# Substitutions in a minibinder against a Roadblock/LAMTOR2 protein

The target is a Roadblock/LAMTOR2 domain-containing protein from Nitrosopumilaceae.

Target sequence: MIPNLEQSSIFYTFCNKMCSEQKIRFCGVINSMGRLIAGNFKDGIQPLDNDQQRQMLYMQSKLELSMKSDFNDNLGNVNYVLTYRDNVVIINIPLKNQPYHVLISAERITDVKKIVDDAMKLFDENSTILNKIRHQNTNTILES

Starting binder: MEELEEELERIFEELKKVYRMKWRAQAKKASGEGNNDKELAELDKKIKRLEKRYLEVLKKIKEAE

Every structure and binding outcome here is a computer prediction, not a measurement.

## Leu58Lys

Problem: What is the predicted binding outcome of Leu58Lys?

Solution: A large reduction, so the starting design remains the parent, meaning the best design so far. Leu58, on the binder's second helix, rests against target Arg35 and Gln55. With lysine, no reliable binding pose emerges, perhaps because a positive charge replaces hydrophobic packing beside a positive arginine.

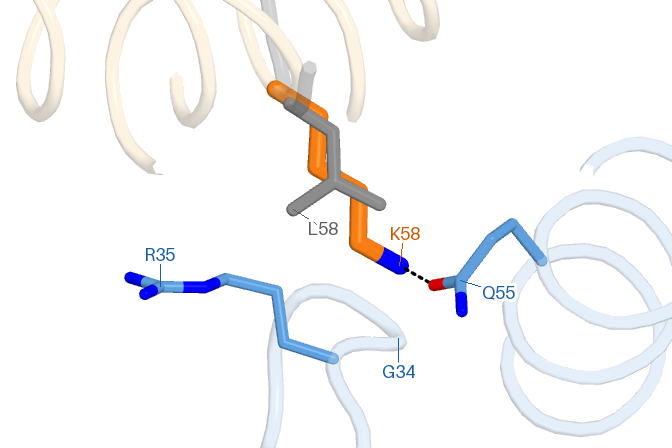
Leu58Lys, with the old side chain in gray, the new one in orange, and target Gly34, Arg35 and Gln55 in blue. Throughout, dashed lines are the polar contacts of just the one model drawn; the text follows the consensus of the predictions, so the two can differ.

## Phe12Ser

Problem: If I introduce Phe12Ser, does predicted binding go down?

Solution: Yes, it drops sharply. Phe12, on the binder's first helix, nestles among target Met33, Met59, Lys62 and Leu63. Small, polar serine probably cannot cover this largely hydrophobic patch, and the variant cannot be placed with confidence.

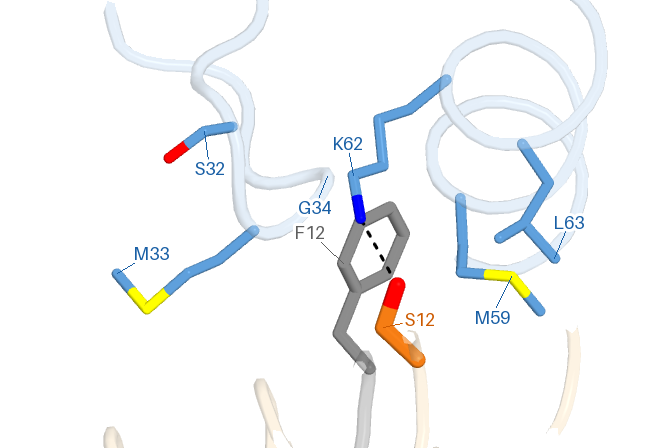
Phe12Ser beside target Met33, Met59, Lys62 and Leu63.

## Glu9Gln

Problem: Where does the Glu9Gln variant stand relative to the parent?

Solution: Level in predicted binding, so the parent stays. Glutamate and glutamine both lean on target Met33 from the first helix, suggesting that this contact needs no charge.

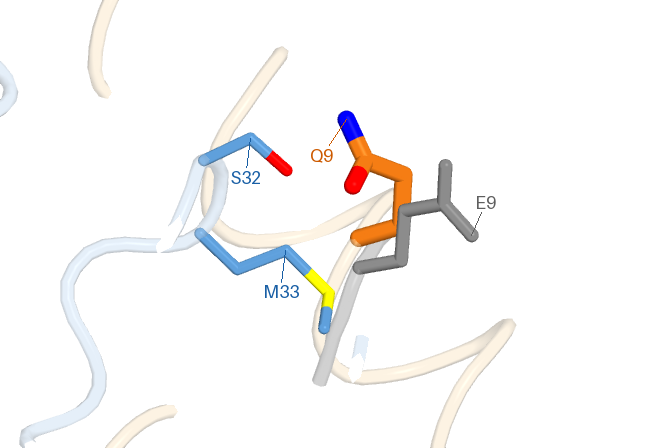
Glu9Gln beside target Ser32 and Met33.

## Glu51Ile

Problem: Might the Glu51Ile variant bind more poorly?

Solution: Yes, poorer binding is expected. Glu51, on the binder's second helix, lies against target Met56 and Met59 and hydrogen-bonds to target Gln60. Isoleucine keeps only the Met59 contact, and binder Leu55 also loses touch with target Gln55. The lost bond and packing may both contribute.

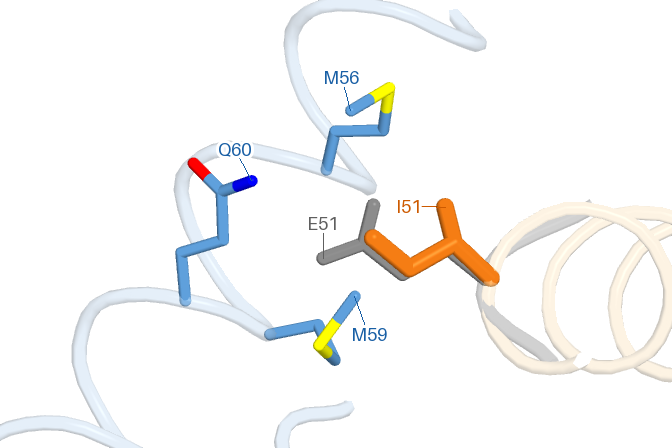
Glu51Ile with target Met56, Met59 and Gln60.

## Glu51Tyr

Problem: Is Glu51Tyr favorable or unfavorable for binding?

Solution: Strongly unfavorable, as modelled. Tyrosine preserves the packing with target Met56 and Met59 and the hydrogen bond to target Gln60. Binder Leu8 gains contact with target Met33, while binder Leu55 again loses target Gln55. These small changes do not explain so large a drop.

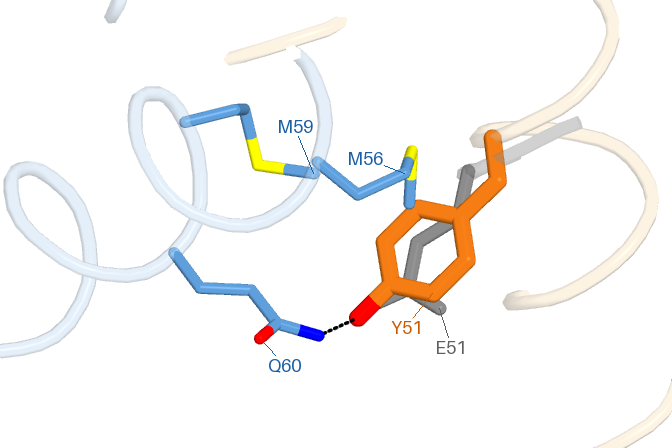
Glu51Tyr with target Met56, Met59 and Gln60.

## Lys62Gln

Problem: Does Lys62Gln make this binder stickier?

Solution: No, it is predicted to be about equally sticky, and the parent stays. Binder Lys62, on the second helix, forms a salt bridge with target Asp51, whereas glutamine only grazes target Arg35 and Gln55. That bridge appears dispensable.

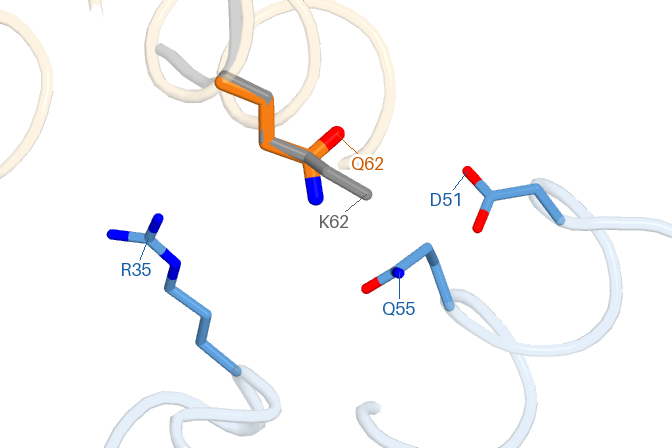
Lys62Gln near target Arg35, Asp51 and Gln55.

## Tyr54Arg

Problem: What is the binding outcome of Tyr54Arg?

Solution: A large predicted reduction. From the second helix, binder Tyr54 hydrogen-bonds to the target's loop backbone at Met33, Gly34 and Arg35 while resting on target Met59. Arginine yields no dependable pose. It can donate hydrogen bonds, but probably lacks the shape to join loop bonding with helix packing.

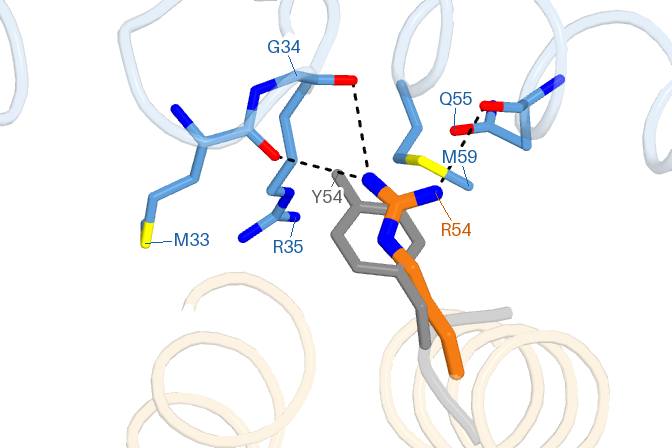
Tyr54Arg among target Met33, Gly34, Arg35, Gln55 and Met59.

## Tyr54Met

Problem: If I introduce Tyr54Met, does binding go down?

Solution: Yes, predicted binding falls steeply, and the pose is again uncertain. Methionine is hydrophobic but has no hydroxyl to offer the target's loop backbone. Together, the substitutions here suggest a need for tyrosine's combination of a rigid ring and a polar tip.

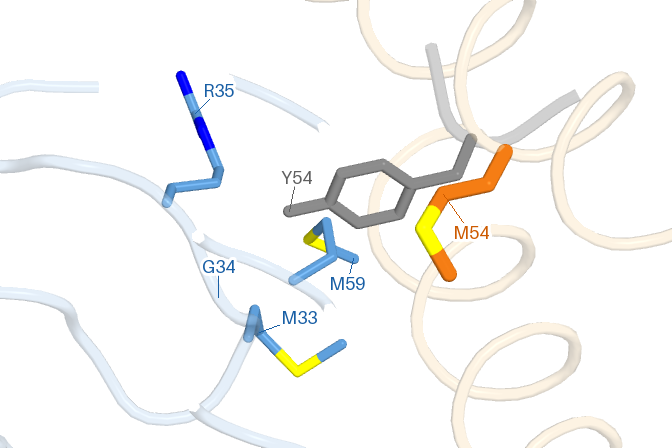
Tyr54Met among target Met33, Gly34, Arg35 and Met59.

## Phe12Val

Problem: Where does Phe12Val stand against the parent?

Solution: Behind it in predicted binding. Valine retains target Met33 but no longer reaches target Met59, Lys62 or Leu63. Binder Leu8 picks up target Met33 and Arg35, and binder Leu55 loses target Gln55. The setback is milder than with serine, suggesting that hydrophobicity helps but size matters too.

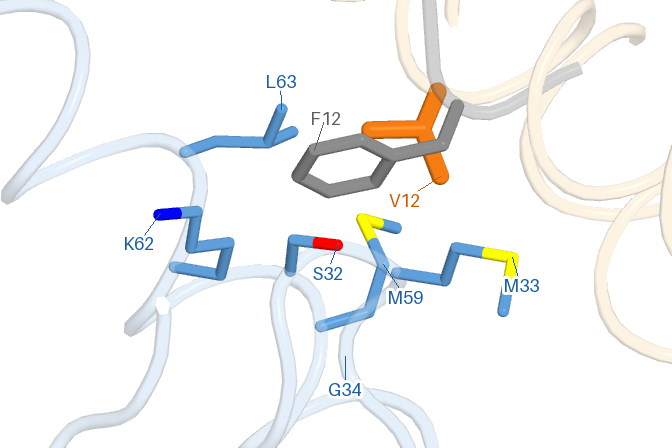
Phe12Val beside target Met33, Met59, Lys62 and Leu63.

## Glu9Lys

Problem: Might Glu9Lys be expected to weaken binding?

Solution: No; similar binding is predicted, and the parent stays. Lysine lies against target Met33 as glutamate does. Negative, neutral and positive side chains fare alike here, so the contact probably uses their shared hydrocarbon stem.

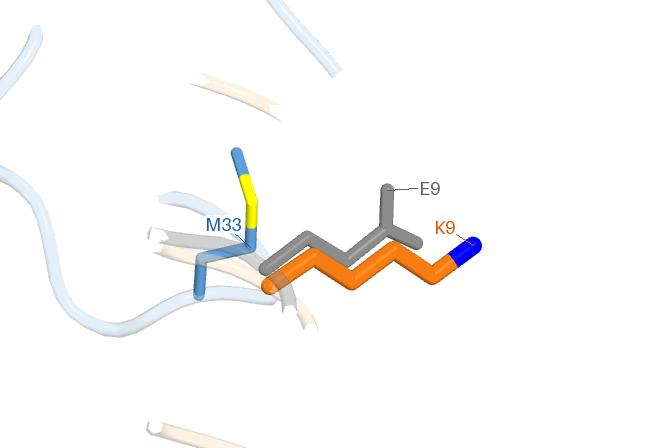
Glu9Lys next to target Met33.

## Glu65Trp

Problem: Is Glu65Trp favorable or unfavorable?

Solution: Unfavorable for predicted binding. Glu65, the binder's last residue, sits just past the second helix and forms a salt bridge with target Arg35. Tryptophan merely brushes that arginine, and its bulk apparently cannot replace the charge pairing.

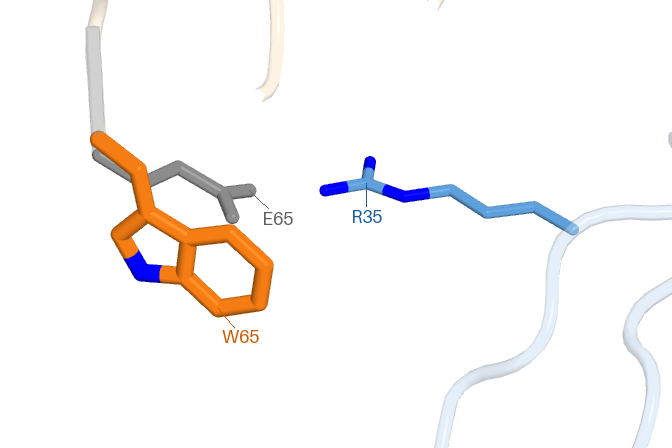
Glu65Trp next to target Arg35.

## Lys16Leu

Problem: Does Lys16Leu make the binder stickier?

Solution: Yes, it is predicted to be stickier, and this variant becomes the parent. On the first helix, binder Lys16 touches target Leu63. Leucine keeps that contact and adds target Ser66. A nonpolar side chain plausibly suits the target leucine better, and removing a positive charge from the vicinity of target Lys62 may also help.

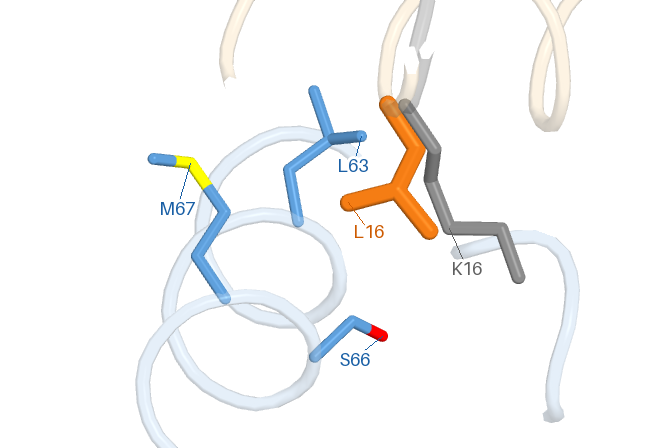
Lys16Leu with target Leu63, Ser66 and Met67.

## Ile61Glu

Problem: What is the binding outcome of adding Ile61Glu?

Solution: A large predicted reduction from the new parent. Binder Ile61, late in the second helix, only skims target Arg35. Glutamate forms a salt bridge with it, but binder Tyr54 loses its hydrogen bond to the backbone of target Gly34. The new pairing may disturb a more valuable fit at the loop.

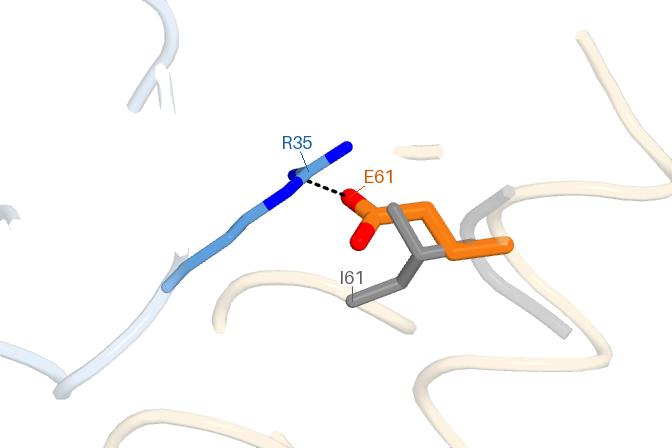
Ile61Glu beside target Arg35.

## Ile61Gln

Problem: If I introduce Ile61Gln, does binding go down?

Solution: Yes, computed binding drops sharply. Glutamine replaces the light touch on target Arg35 with a hydrogen bond, and binder Glu5 gains a salt bridge to the same arginine. Yet binder Tyr54 again loses its bond to target Gly34. This shared loss points toward loop geometry as the cause, more than charge.

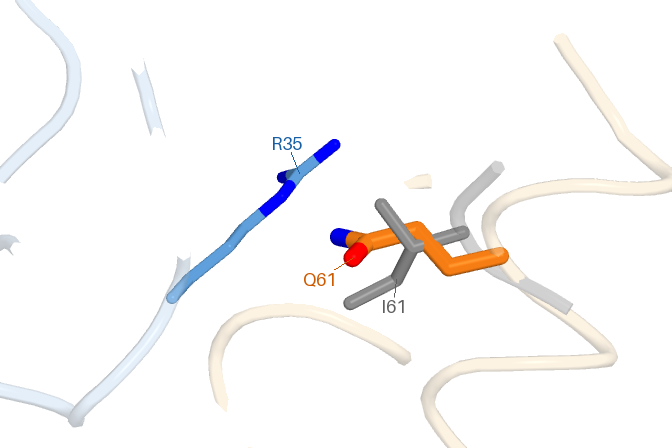
Ile61Gln beside target Arg35.

## Arg20Asp

Problem: Where does Arg20Asp stand relative to the parent?

Solution: Behind it in modelled binding. Binder Arg20, on the first helix, forms a salt bridge with target Asp70. Aspartate makes no lasting target contact, likely because it is short and matches its would-be partner's charge. Binder Trp23 also loses its packing against target Phe71.

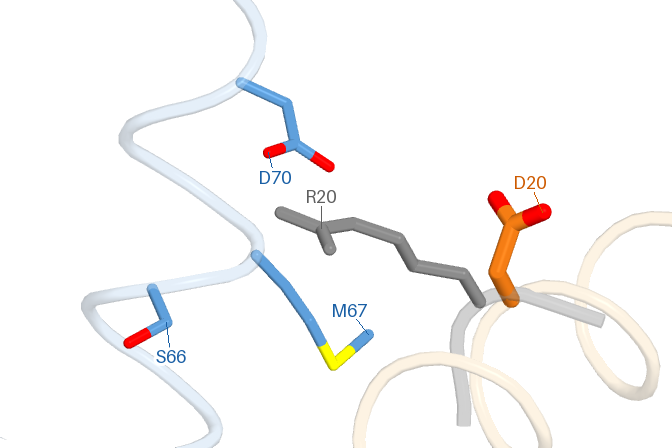
Arg20Asp near target Ser66, Met67 and Asp70.

## Trp23Met

Problem: Might the Trp23Met variant bind more poorly?

Solution: No; similar binding is expected, and the parent stays. Binder Trp23, on the first helix, covers target Met67 and Phe71, whereas methionine just grazes Met67. Elsewhere, binder Glu5 gains contact with target Ile2. Either the ring contributes little or the new contact offsets its loss.

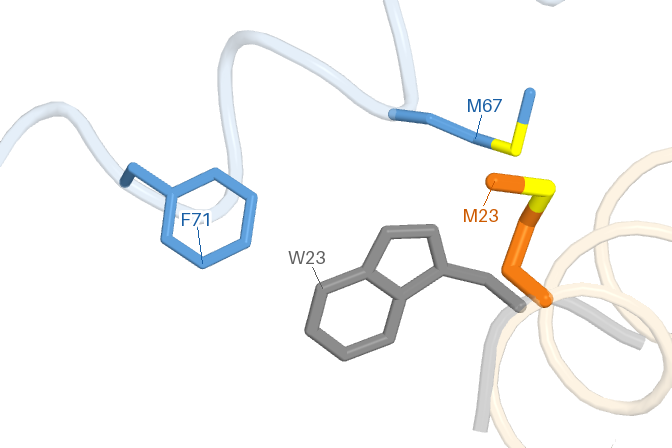
Trp23Met with target Met67 and Phe71.

## Glu65Lys

Problem: Is Glu65Lys favorable or unfavorable for binding?

Solution: Unfavorable, by prediction. The salt bridge to target Arg35 disappears, and lysine finds no stable partner. As with tryptophan, the result suggests that a negative charge is useful at this end of the binder.

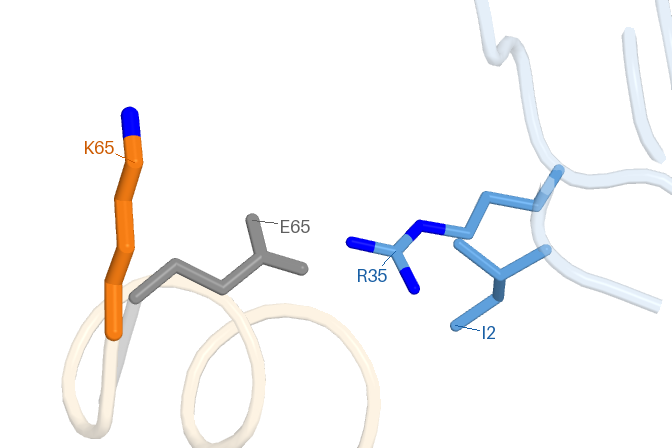
Glu65Lys near target Ile2 and Arg35.

## Tyr19Asn

Problem: Does Tyr19Asn make the binder stickier?

Solution: Yes, stickier as modelled, so it joins Lys16Leu in the parent. On the first helix, binder Tyr19 rests on target Leu63, while asparagine meets target Met67 instead. Binder Glu51 also loses contact with target Met59. A smaller side chain may let the helices settle more comfortably, but the contacts do not clearly explain the gain.

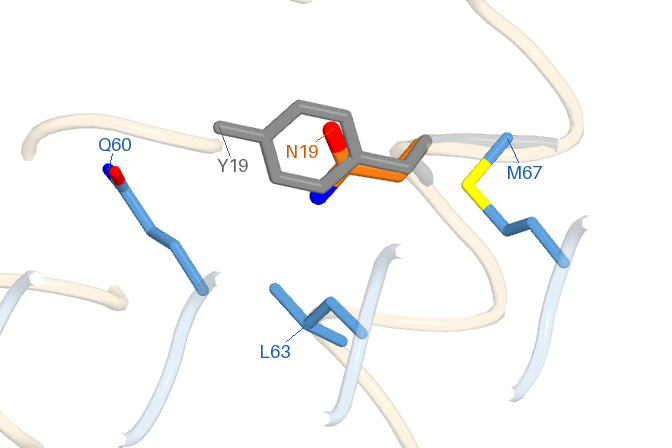
Tyr19Asn with target Gln60, Leu63 and Met67.

## Arg20Tyr

Problem: What is the binding outcome of Arg20Tyr?

Solution: A predicted reduction, so the arginine stays. Tyrosine trades the salt bridge with target Asp70 for a hydrogen bond and lies against target Met67 and Asp70. As with aspartate, binder Trp23 loses target Phe71. Since Trp23Met gives up that contact without an evident cost, the missing charge pair is the likelier cause.

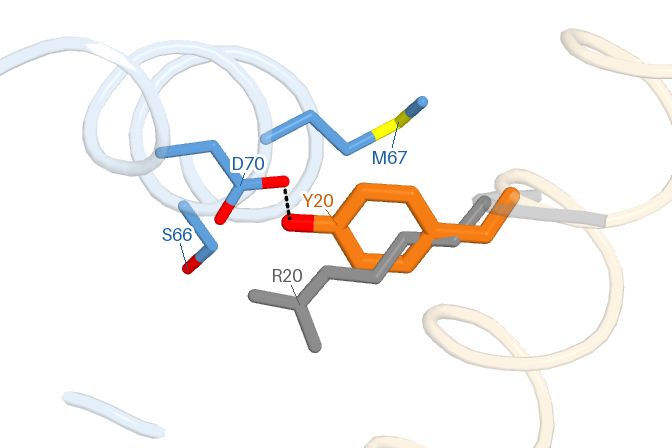
Arg20Tyr near target Ser66, Met67 and Asp70.

## What this target wants from a binder

The best design overall is Lys16Leu+Tyr19Asn. It is predicted to bind far better than the starting design, with a confidently modelled interface.

Final binder: MEELEEELERIFEELLKVNRMKWRAQAKKASGEGNNDKELAELDKKIKRLEKRYLEVLKKIKEAE

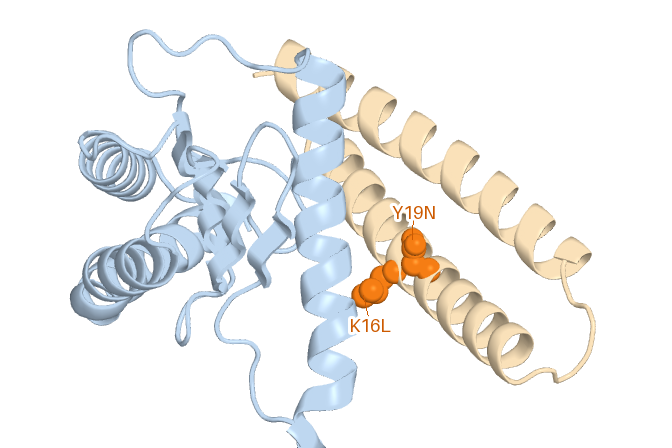
The final complex, with the target in pale blue, the binder in pale orange and the side chains changed by Lys16Leu+Tyr19Asn as orange spheres.

The predictions favor aromatic anchors on both binder helices. Binder Phe12 supplies a large hydrophobic ring for the patch around target Met33, Met59 and Leu63. Binder Tyr54 combines ring packing with hydrogen bonds to the backbone of target Met33 and Gly34. Nearby, they favor nonpolar leucine at binder position 58 and glutamate at position 51, facing target Met56 and Gln60.

Along the binder's first helix, they prefer leucine to lysine at position 16 and asparagine to tyrosine at position 19. Charge appears useful where binder Arg20 meets target Asp70 and binder Glu65 meets target Arg35. Binder positions 9, 23 and 62 tolerate the substitutions tried.

The predictions argue against shrinking binder Phe12, replacing binder Tyr54, putting lysine at position 58, placing isoleucine or tyrosine at position 51, or giving up the charges at positions 20 and 65. They also disfavor glutamate or glutamine at binder position 61, where a new bond to target Arg35 comes with a lost bond between binder Tyr54 and the target's loop.